The target is a DUF6894 domain-containing protein from Methylobacterium. Its site combines an exposed strand edge with a neighbouring helix, and has a hydrophobic patch between them, ringed mostly by acidic side chains.

Target sequence: MAERYYFRLSSDGETIEDEVGVLAASIAQAEAEALVLIEEFRRAGDLPDAGEGWRMEIHDGAGTVLRTLQLS

Starting design, a 92-residue minibinder: DSNFELKGLSPEELVKIVKKSPDELLEVLEELGIDVEIRKFRGKDPYYVYFPIDDDGDVYSILVKYTDPDDYSGAKMYIFDKNNDYELIYEV

Structure prediction before any mutation:
């Protein structure tokens, strides 16, 4: 059963918030979509490669963090 | 691959549309029969509108970066080919 997952990219003092979320069949599928989005943001030049890494948090509609992906 | 078009719209035409507004591109895609669930991401200054497009198995994404919420003319647009390892096809 599909559920809506939200992505939050964060670093020291900065956050990029997903306002809409994505429907995915599972948390594993949501994680796969998050990795694609990370790569696209990197290629657009919006994720710093140097120093402290950004992290991606995947949370549900209630705000519970289900996964945290390190972007180093 | 040098002649990418989305339902007859060139990347240059798509750029002109998103520089008017992200809603304009959404309307154009809907008129072309492409049902898109747009994503919106908000950072400190820049914000992004993301168009995940599936055109009969041709899967792309259009990521548009805006730096001024009141003036879309500074938009930067990126097109990725998701069927080909997220290859960046277009950047302005």
């Amino acid at each position: 059963m599909a559920e809506r997952y939200y992505f939050r990219l964060s670093s020291d003092g900065e956050t990029i918030e997903d306002e809409v979320g994505v429907l995915a069949a599972s948390i594993a599928q949501a994680e796969a979509e998050a990795l694609v989005l990370i790569e696209e943001f990197r290629r657009a030049g919006d994720l710093p490669d140097a120093g402290e890494g950004w992290r991606m948090e995947i949370h549900d509609g209630a705000g519970t963090v289900l996964r945290t992906l390190q972007l180093s | 691959d040098s002649n990418f078009e989305l339902k007859g719209l060139s990347p240059e035409e798509l750029v002109k549309i998103v520089k008017k507004s992200p809603d304009e591109l959404l309307e154009v895609l809907e008129e072309l029969g492409i049902d898109v669930e747009i994503r919106k991401f908000r950072g400190k200054d820049p914000y992004y509108v993301y168009f995940p497009i599936d055109d009969d198995g041709d899967v792309y994404s259009i990521l548009v970066k805006y730096t001024d919420p009141d003036d879309y003319s500074g938009a930067k647009m990126y097109i990725f080919d998701k069927n080909n390892d997220y290859e960046l096809i277009y950047e302005v």

The binder's first strand pairs with the target's edge, K40 and R42 forming backbone hydrogen bonds with target E19 and E17. Binder F41 rests against target L37 and F41, and the rest of the binder's sheet faces the helix. All structures and changes in binding described here are computed predictions, not laboratory measurements. Each trial modifies the working design, the best so far, and is compared with it.

## Trial 1: position 78

The first substitution is Y to V at position 78, in the binder's fourth strand. The tyrosine lies against target A44 and hydrogen-bonds to its backbone. The change is predicted to be tolerated, with no gain, and Y78 stays. Valine hardly reaches A44, which suggests that this hydrogen bond contributes little.

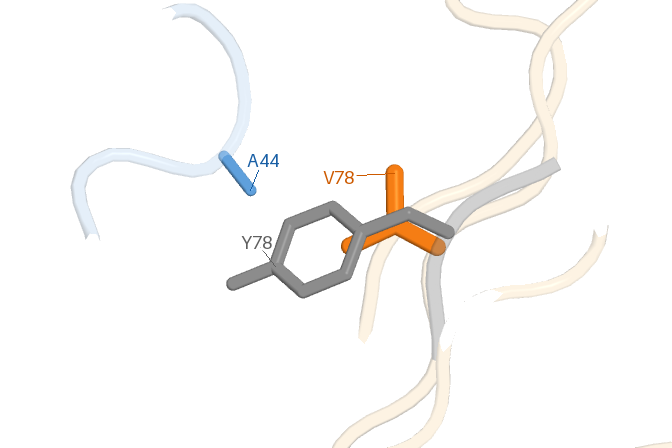
Y to V at position 78 beside target A44, with the old side chain gray, the new one orange and the target residue blue. The close-ups each come from a single predicted structure, whose polar contacts are dashed; only those that persist from model to model count as bonds in the text.

## Trial 2: position 50

The second strand receives Y to I at position 50, where tyrosine contacts target L37 and E40 and hydrogen-bonds to the latter. The variant is predicted to bind more tightly and becomes the working design. Isoleucine only brushes those residues, but binder L63 now meets target E40 and A44, and binder K65 bonds to the A44 backbone. Removing the bulky ring may let the sheet settle against the helix.

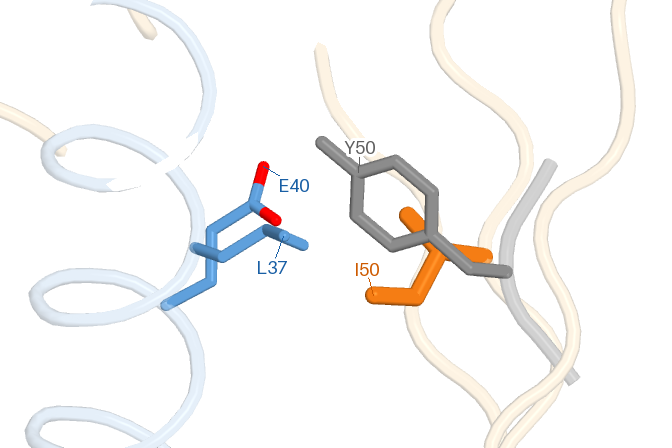
Y to I at position 50, with target L37 and E40.

## Trial 3: position 50

I to Q at position 50 replaces the isoleucine that grazes target L37 and E40. This is predicted to be severely damaging, and I50 is retained. No reliable bound arrangement emerges; possibly a polar amide is costly to bury beside the target's leucine.

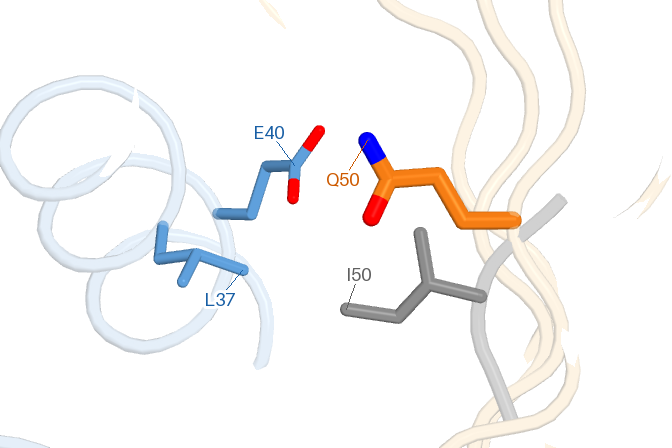
I to Q at position 50, overlaid on the earlier design's pose, with target L37 and E40.

## Trial 4: positions 38, 39 and 65

This trial combines I to L at position 38, R to M at position 39 and K to E at position 65. Binder I38 skims target V20, while R39 contacts target F7, the G21 backbone and, through a salt bridge, D18. Binder K65 bonds to target A44 and D46. The variant is predicted to bind far more weakly and is discarded. Its placement is uncertain, but removing two positive partners of target aspartates is a plausible cause.

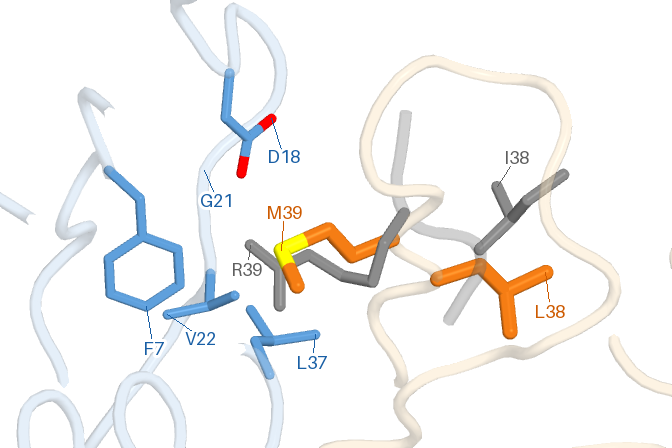
R to M at position 39 and I to L at position 38, with target F7, D18 and G21.

## Trial 5: position 41

F to E at position 41 alters the first-strand residue nestled among target I16, E17, D18, L37 and F41. Predicted binding is much weaker, so the phenylalanine stays. The complex cannot be modelled with confidence. A carboxylate would probably be ill suited both to the hydrophobic patch and to the acids beside it.

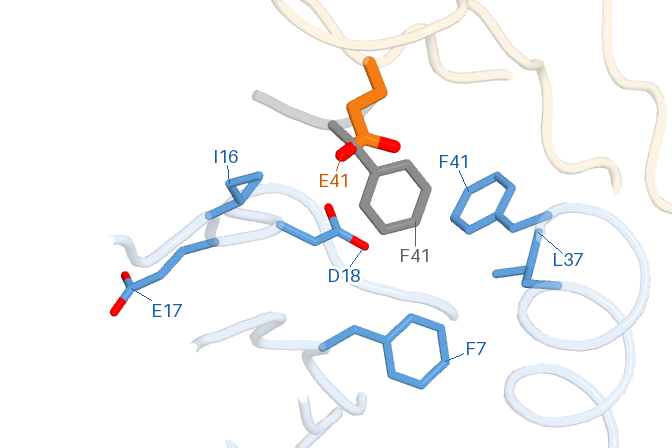
F to E at position 41, with target I16, D18, L37 and F41.

## Trial 6: positions 41, 48 and 63

F to K at position 41 comes with Y to R at position 48 and L to F at position 63. Binder F41 occupies the hydrophobic patch, Y48 contacts target I16, F41 and D46, and L63 meets target E40 and A44. The set is predicted to be highly damaging and is dropped. No dependable complex results. Charges in place of two rings probably spoil the hydrophobic contact, although the individual effects cannot be separated.

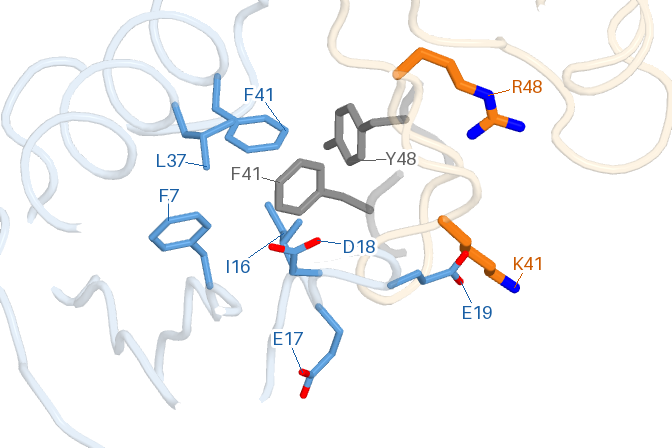
F to K at position 41 and Y to R at position 48, overlaid on the earlier pose, with target I16, L37 and F41.

## Trial 7: position 43

G to L at position 43 adds a side chain to a binder loop that lightly touches target T15 and I16. A large loss of binding is predicted, and glycine remains. Leucine reaches target E14 and I16, but binder L63 and K65 lose target A44, and binder D85 loses its salt bridge to target R43. The loop may need glycine's conformational freedom to seat the sheet.

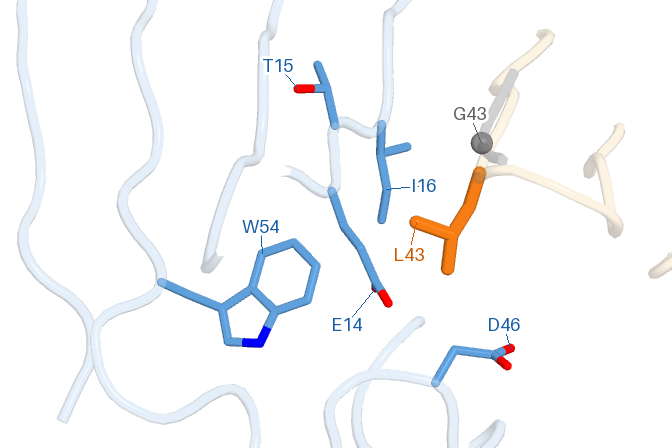
G to L at position 43, with target E14, T15 and I16.

## Trial 8: position 41

F to L at position 41 exchanges the ring in the hydrophobic patch for an aliphatic group. The variant is predicted to bind more weakly and is set aside. Leucine touches the same target residues, yet hydrogen bonds from binder Y48 to target D46 and from binder K65 to target A44 disappear. The larger, flat ring seems to provide a fit that hydrophobicity alone does not.

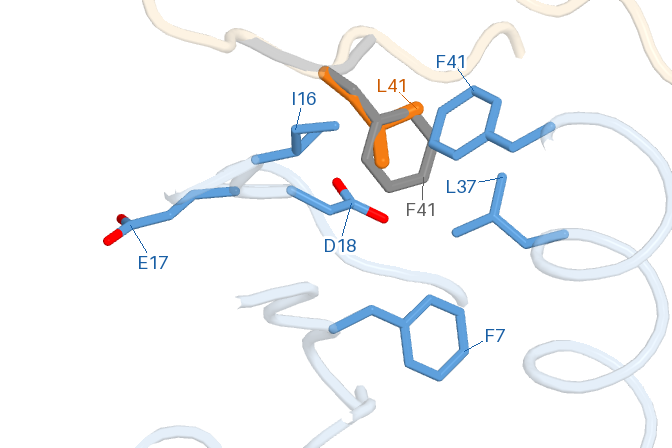
F to L at position 41, with target I16, D18, L37 and F41.

## Trial 9: positions 45, 73 and 92

The substitutions are D to N at position 45, S to T at position 73 and V to N at position 92, all at loop residues without persistent target contact. Together they are predicted to be damaging, and none is kept. The new residues do not engage the target either, while binder Y48 loses its packing on target I16 and F41 and its bond to D46. The contacts do not show how this shift arises.

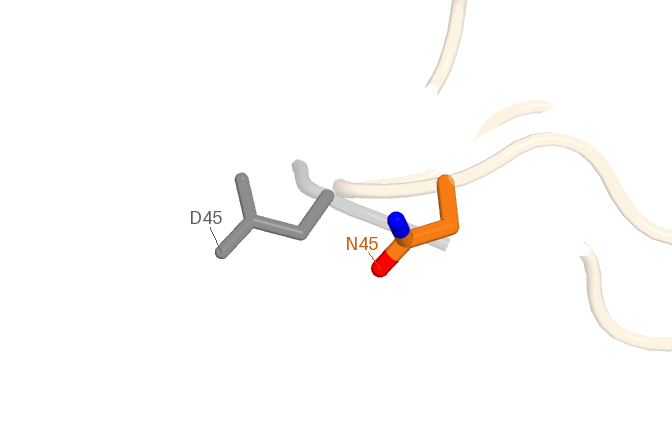
D to N at position 45, with no target residue near enough to draw.

## Trial 10: position 48

Y to F at position 48 removes the hydroxyl from a second-strand ring that lies against target I16, F41 and D46 and hydrogen-bonds to D46. Weaker binding is predicted, so the working design is unchanged. Phenylalanine preserves the packing but not the bond, and binder L63 and K65 lose target A44. In this design, the hydroxyl may help secure the end of the target helix.

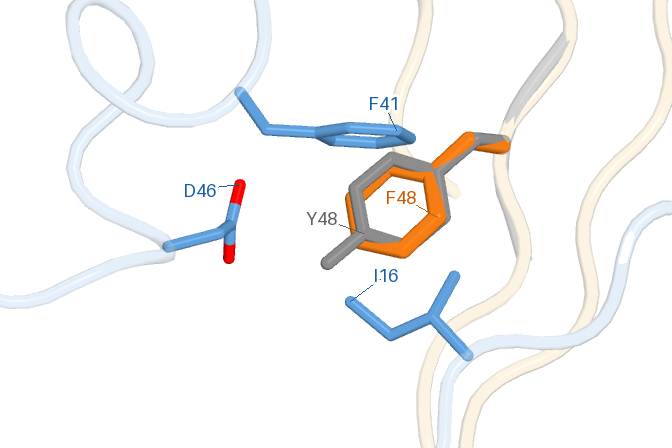
Y to F at position 48, with target I16, F41 and D46.

## Trial 11: positions 47, 50 and 65

Y to N at position 47 joins I to V at position 50 and K to Q at position 65. Binder Y47 has no lasting target contact, I50 grazes target L37 and E40, and K65 bonds to target A44 and D46. The combination is predicted to be strongly damaging and is not adopted. Valine only skims L37, and glutamine scarcely reaches D46. The lost salt bridge to D46 is a likely contributor, though it is not tested alone.

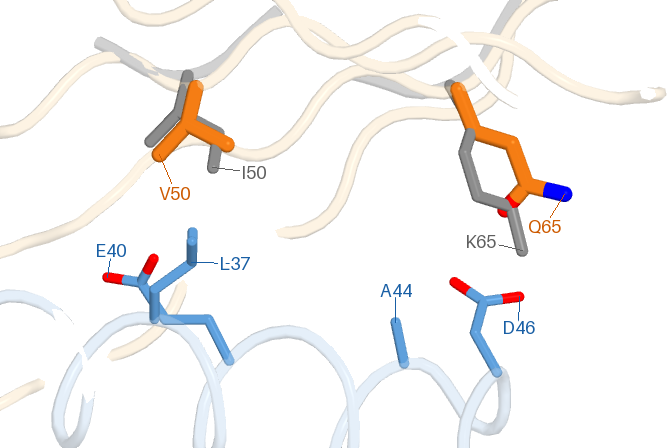
K to Q at position 65 and I to V at position 50, with target L37, E40, A44 and D46.

## Trial 12: positions 39, 40 and 50

Here R to A at position 39 accompanies K to R at position 40 and I to V at position 50. Binder R39 forms a salt bridge with target D18, K40 contacts target E19 and V20, and I50 brushes the target helix. The variant is predicted to bind much more weakly and is dropped. It has no trustworthy bound position, so losing the D18 salt bridge is only one possible explanation.

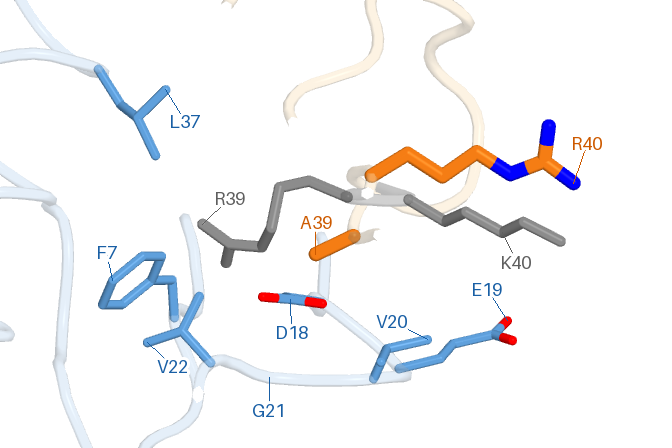
R to A at position 39 and K to R at position 40, with target F7, D18, E19 and V20.

## Trial 13: position 63

L to Y at position 63 enlarges a third-strand residue that rests on target E40 and A44. This is predicted to be advantageous and enters the working design. Tyrosine keeps those contacts, reaches target F41 and hydrogen-bonds to target D46, while binder Y48 gives up its own bond to D46. Binder K82 also gains a salt bridge with target E40. Tyrosine probably suits this boundary because its ring covers nonpolar surface while its hydroxyl meets the acidic rim.

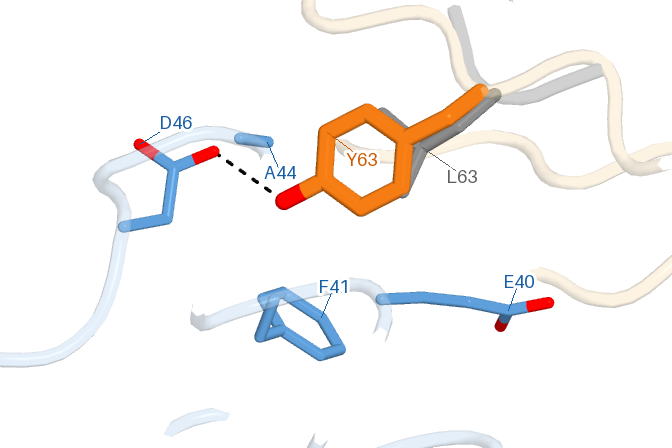
L to Y at position 63, with target E40, F41, A44 and D46.

## Trial 14: position 48

Y to R at position 48 replaces the ring touching target I16, F41 and D46. The predicted effect is severely damaging, and tyrosine stays. Arginine forms a salt bridge with D46 but loses I16, and binder R39 releases the backbone of target G21. An added charge pair apparently cannot replace aromatic packing here.

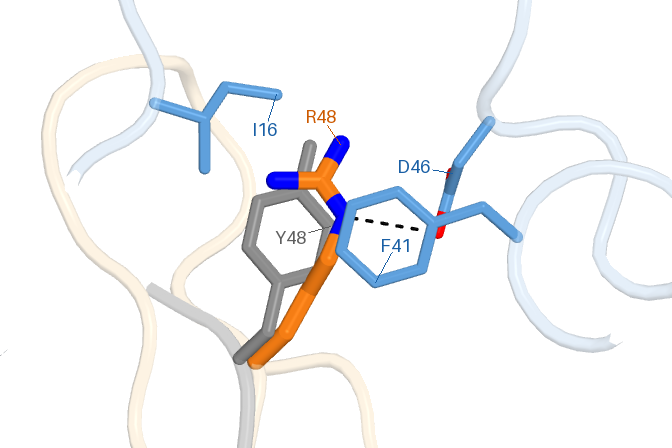
Y to R at position 48, with target I16, F41 and D46.

## Trial 15: positions 48, 61 and 84

This trial makes Y to F at position 48, S to R at position 61 and N to G at position 84. Binder Y48 covers target I16, F41 and D46, S61 hydrogen-bonds to target E40, and N84 has no stable target partner. Far weaker binding is predicted, and the set is discarded. F48 keeps the ring contacts, R61 pairs with target E33 and E40, and the G84 backbone bonds to target R43. However, binder K82 and D85 lose bonds to E40 and R43 respectively, so the new interactions may largely displace existing ones.

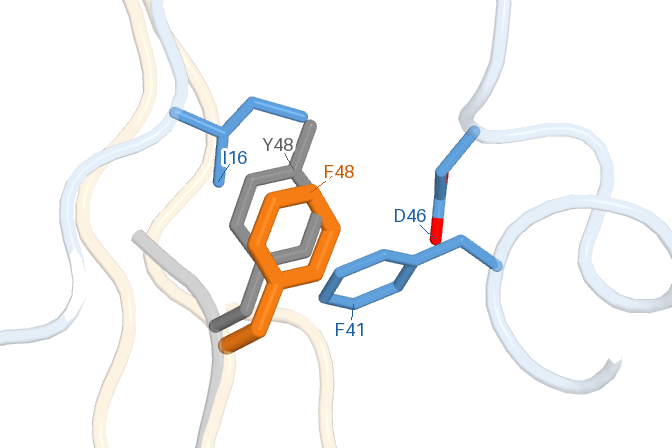
Y to F at position 48, with target I16, F41 and D46.

## Trial 16: position 61

S to R at position 61 is now made alone, replacing the third-strand serine bonded to target E40. It is predicted to be damaging, so serine remains. Arginine forms a salt bridge with E40 as binder K82 loses its own, and binder Y86 no longer rests on target R43. The long side chain may crowd this region, which could explain part of the previous result.

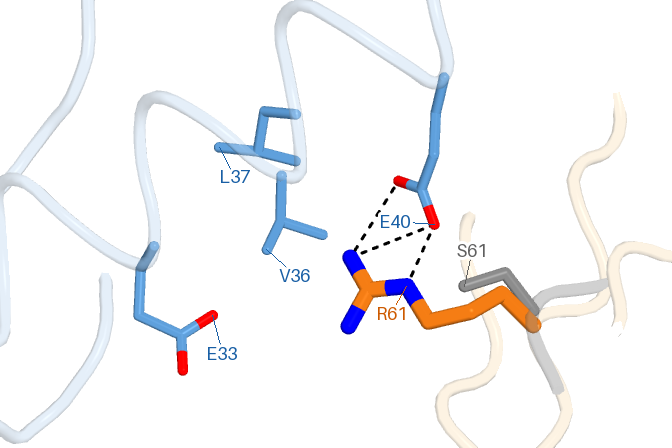
S to R at position 61, with target E33, V36, L37 and E40.

## Trial 17: positions 41, 63 and 80

F to L at position 41 is combined with Y to V at position 63 and F to Y at position 80. Binder F41 and Y63 both touch target F41, Y63 bonds to target D46, and F80 lies on target R43 and A44. The variant is predicted to bind far more weakly and is not kept. Y80 bonds to the backbone of target E40, but neither L41 nor V63 reaches target F41. Uncovering that ring is a likely cause.

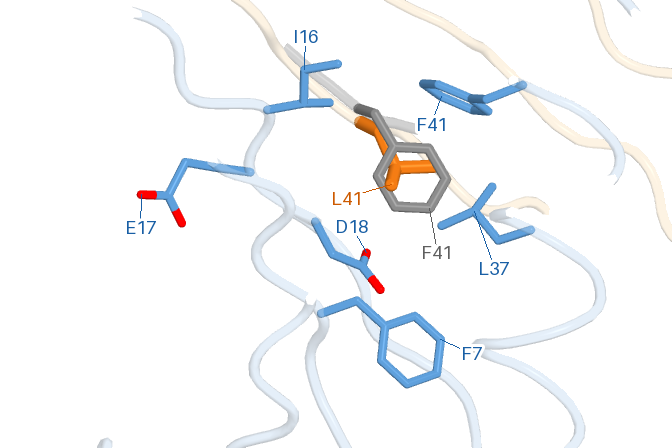
F to L at position 41, with target I16, D18, L37 and F41.

## Trial 18: positions 34, 80 and 92

The substitutions are I to L at position 34, F to M at position 80 and V to N at position 92. Of the old residues, only F80 consistently touches the target, at R43 and A44. The set is predicted to be advantageous and is carried forward. Methionine also reaches target E40, binder Y63 gains packing against target D46, and the two loop positions remain out of contact. A flexible side chain may follow the helix more closely, but no single substitution can be credited.

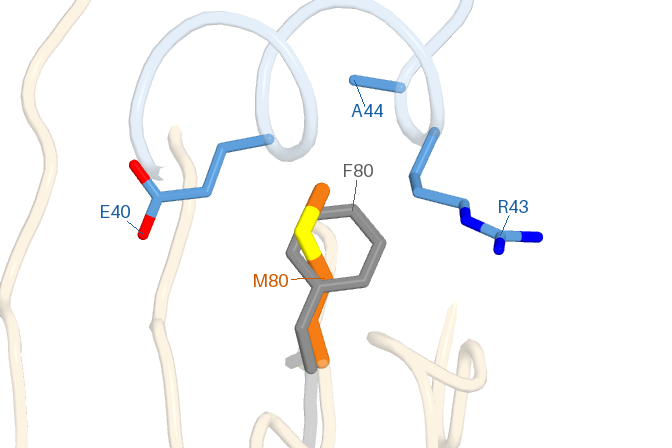
F to M at position 80, with target E40, R43 and A44.

## Trial 19: positions 16, 48 and 80

K to E at position 16 comes with Y to F at position 48 and M to F at position 80. Binder K16, in the first helix, makes no regular target contact; Y48 touches target I16, F41 and D46, and M80 touches target E40, R43 and A44. The variant is predicted to bind more tightly and becomes the working design. F48 keeps its partners and F80 loses E40, so the contacts do not explain the gain. Unlike in trial 10, binder Y63 supplies the hydrogen bond to D46, which may make the hydroxyl at position 48 dispensable.

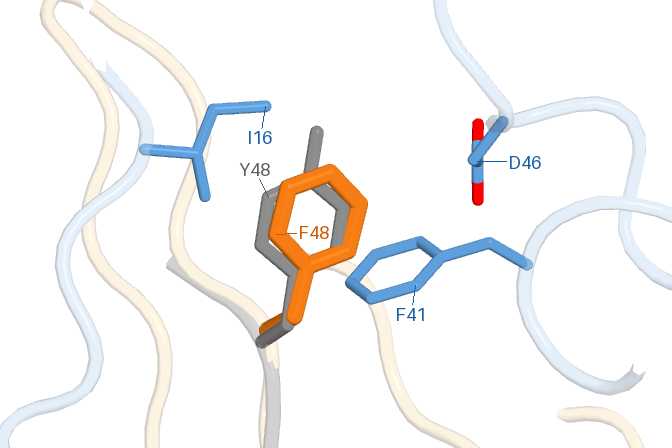
Y to F at position 48, with target I16, F41 and D46.

## The final design and what the target favors

The design from trial 19 is the best overall and is predicted to bind far more tightly than the start, with a confidently modelled interface. It carries K to E at position 16, I to L at position 34, Y to F at position 48, Y to I at position 50, L to Y at position 63 and V to N at position 92.

Final sequence: DSNFELKGLSPEELVEIVKKSPDELLEVLEELGLDVEIRKFRGKDPYFVIFPIDDDGDVYSIYVKYTDPDDYSGAKMYIFDKNNDYELIYEN

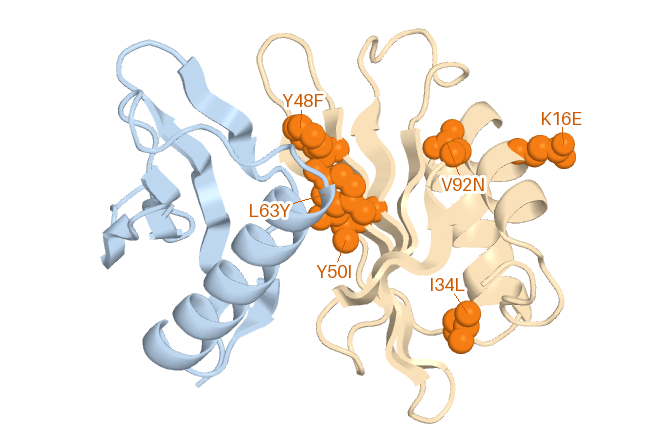
The final complex, with the target pale blue, the binder pale orange and side chains that differ from the start as orange spheres.

The predictions favor a binder that pairs its backbone at positions 40 and 42 with the target's strand edge and surrounds target F41 with aromatic rings. This means phenylalanine at binder position 41, tyrosine at 63 to reach target D46, and an aromatic residue at 48, where phenylalanine appears acceptable once Y63 is present. At binder position 50, isoleucine is preferred to bulky tyrosine or polar glutamine.

Around this core, the favored binders keep glycine at 43, a small serine at 61 facing target E40, and phenylalanine or methionine at 80 against target R43 and A44. Binder R39 and K65 seem worth retaining, although the evidence comes only from combined substitutions, whereas position 78 tolerates valine. The predictions argue against placing charges at 41 or 48, replacing the core rings with smaller aliphatic groups, and adding salt bridges at the expense of existing packing.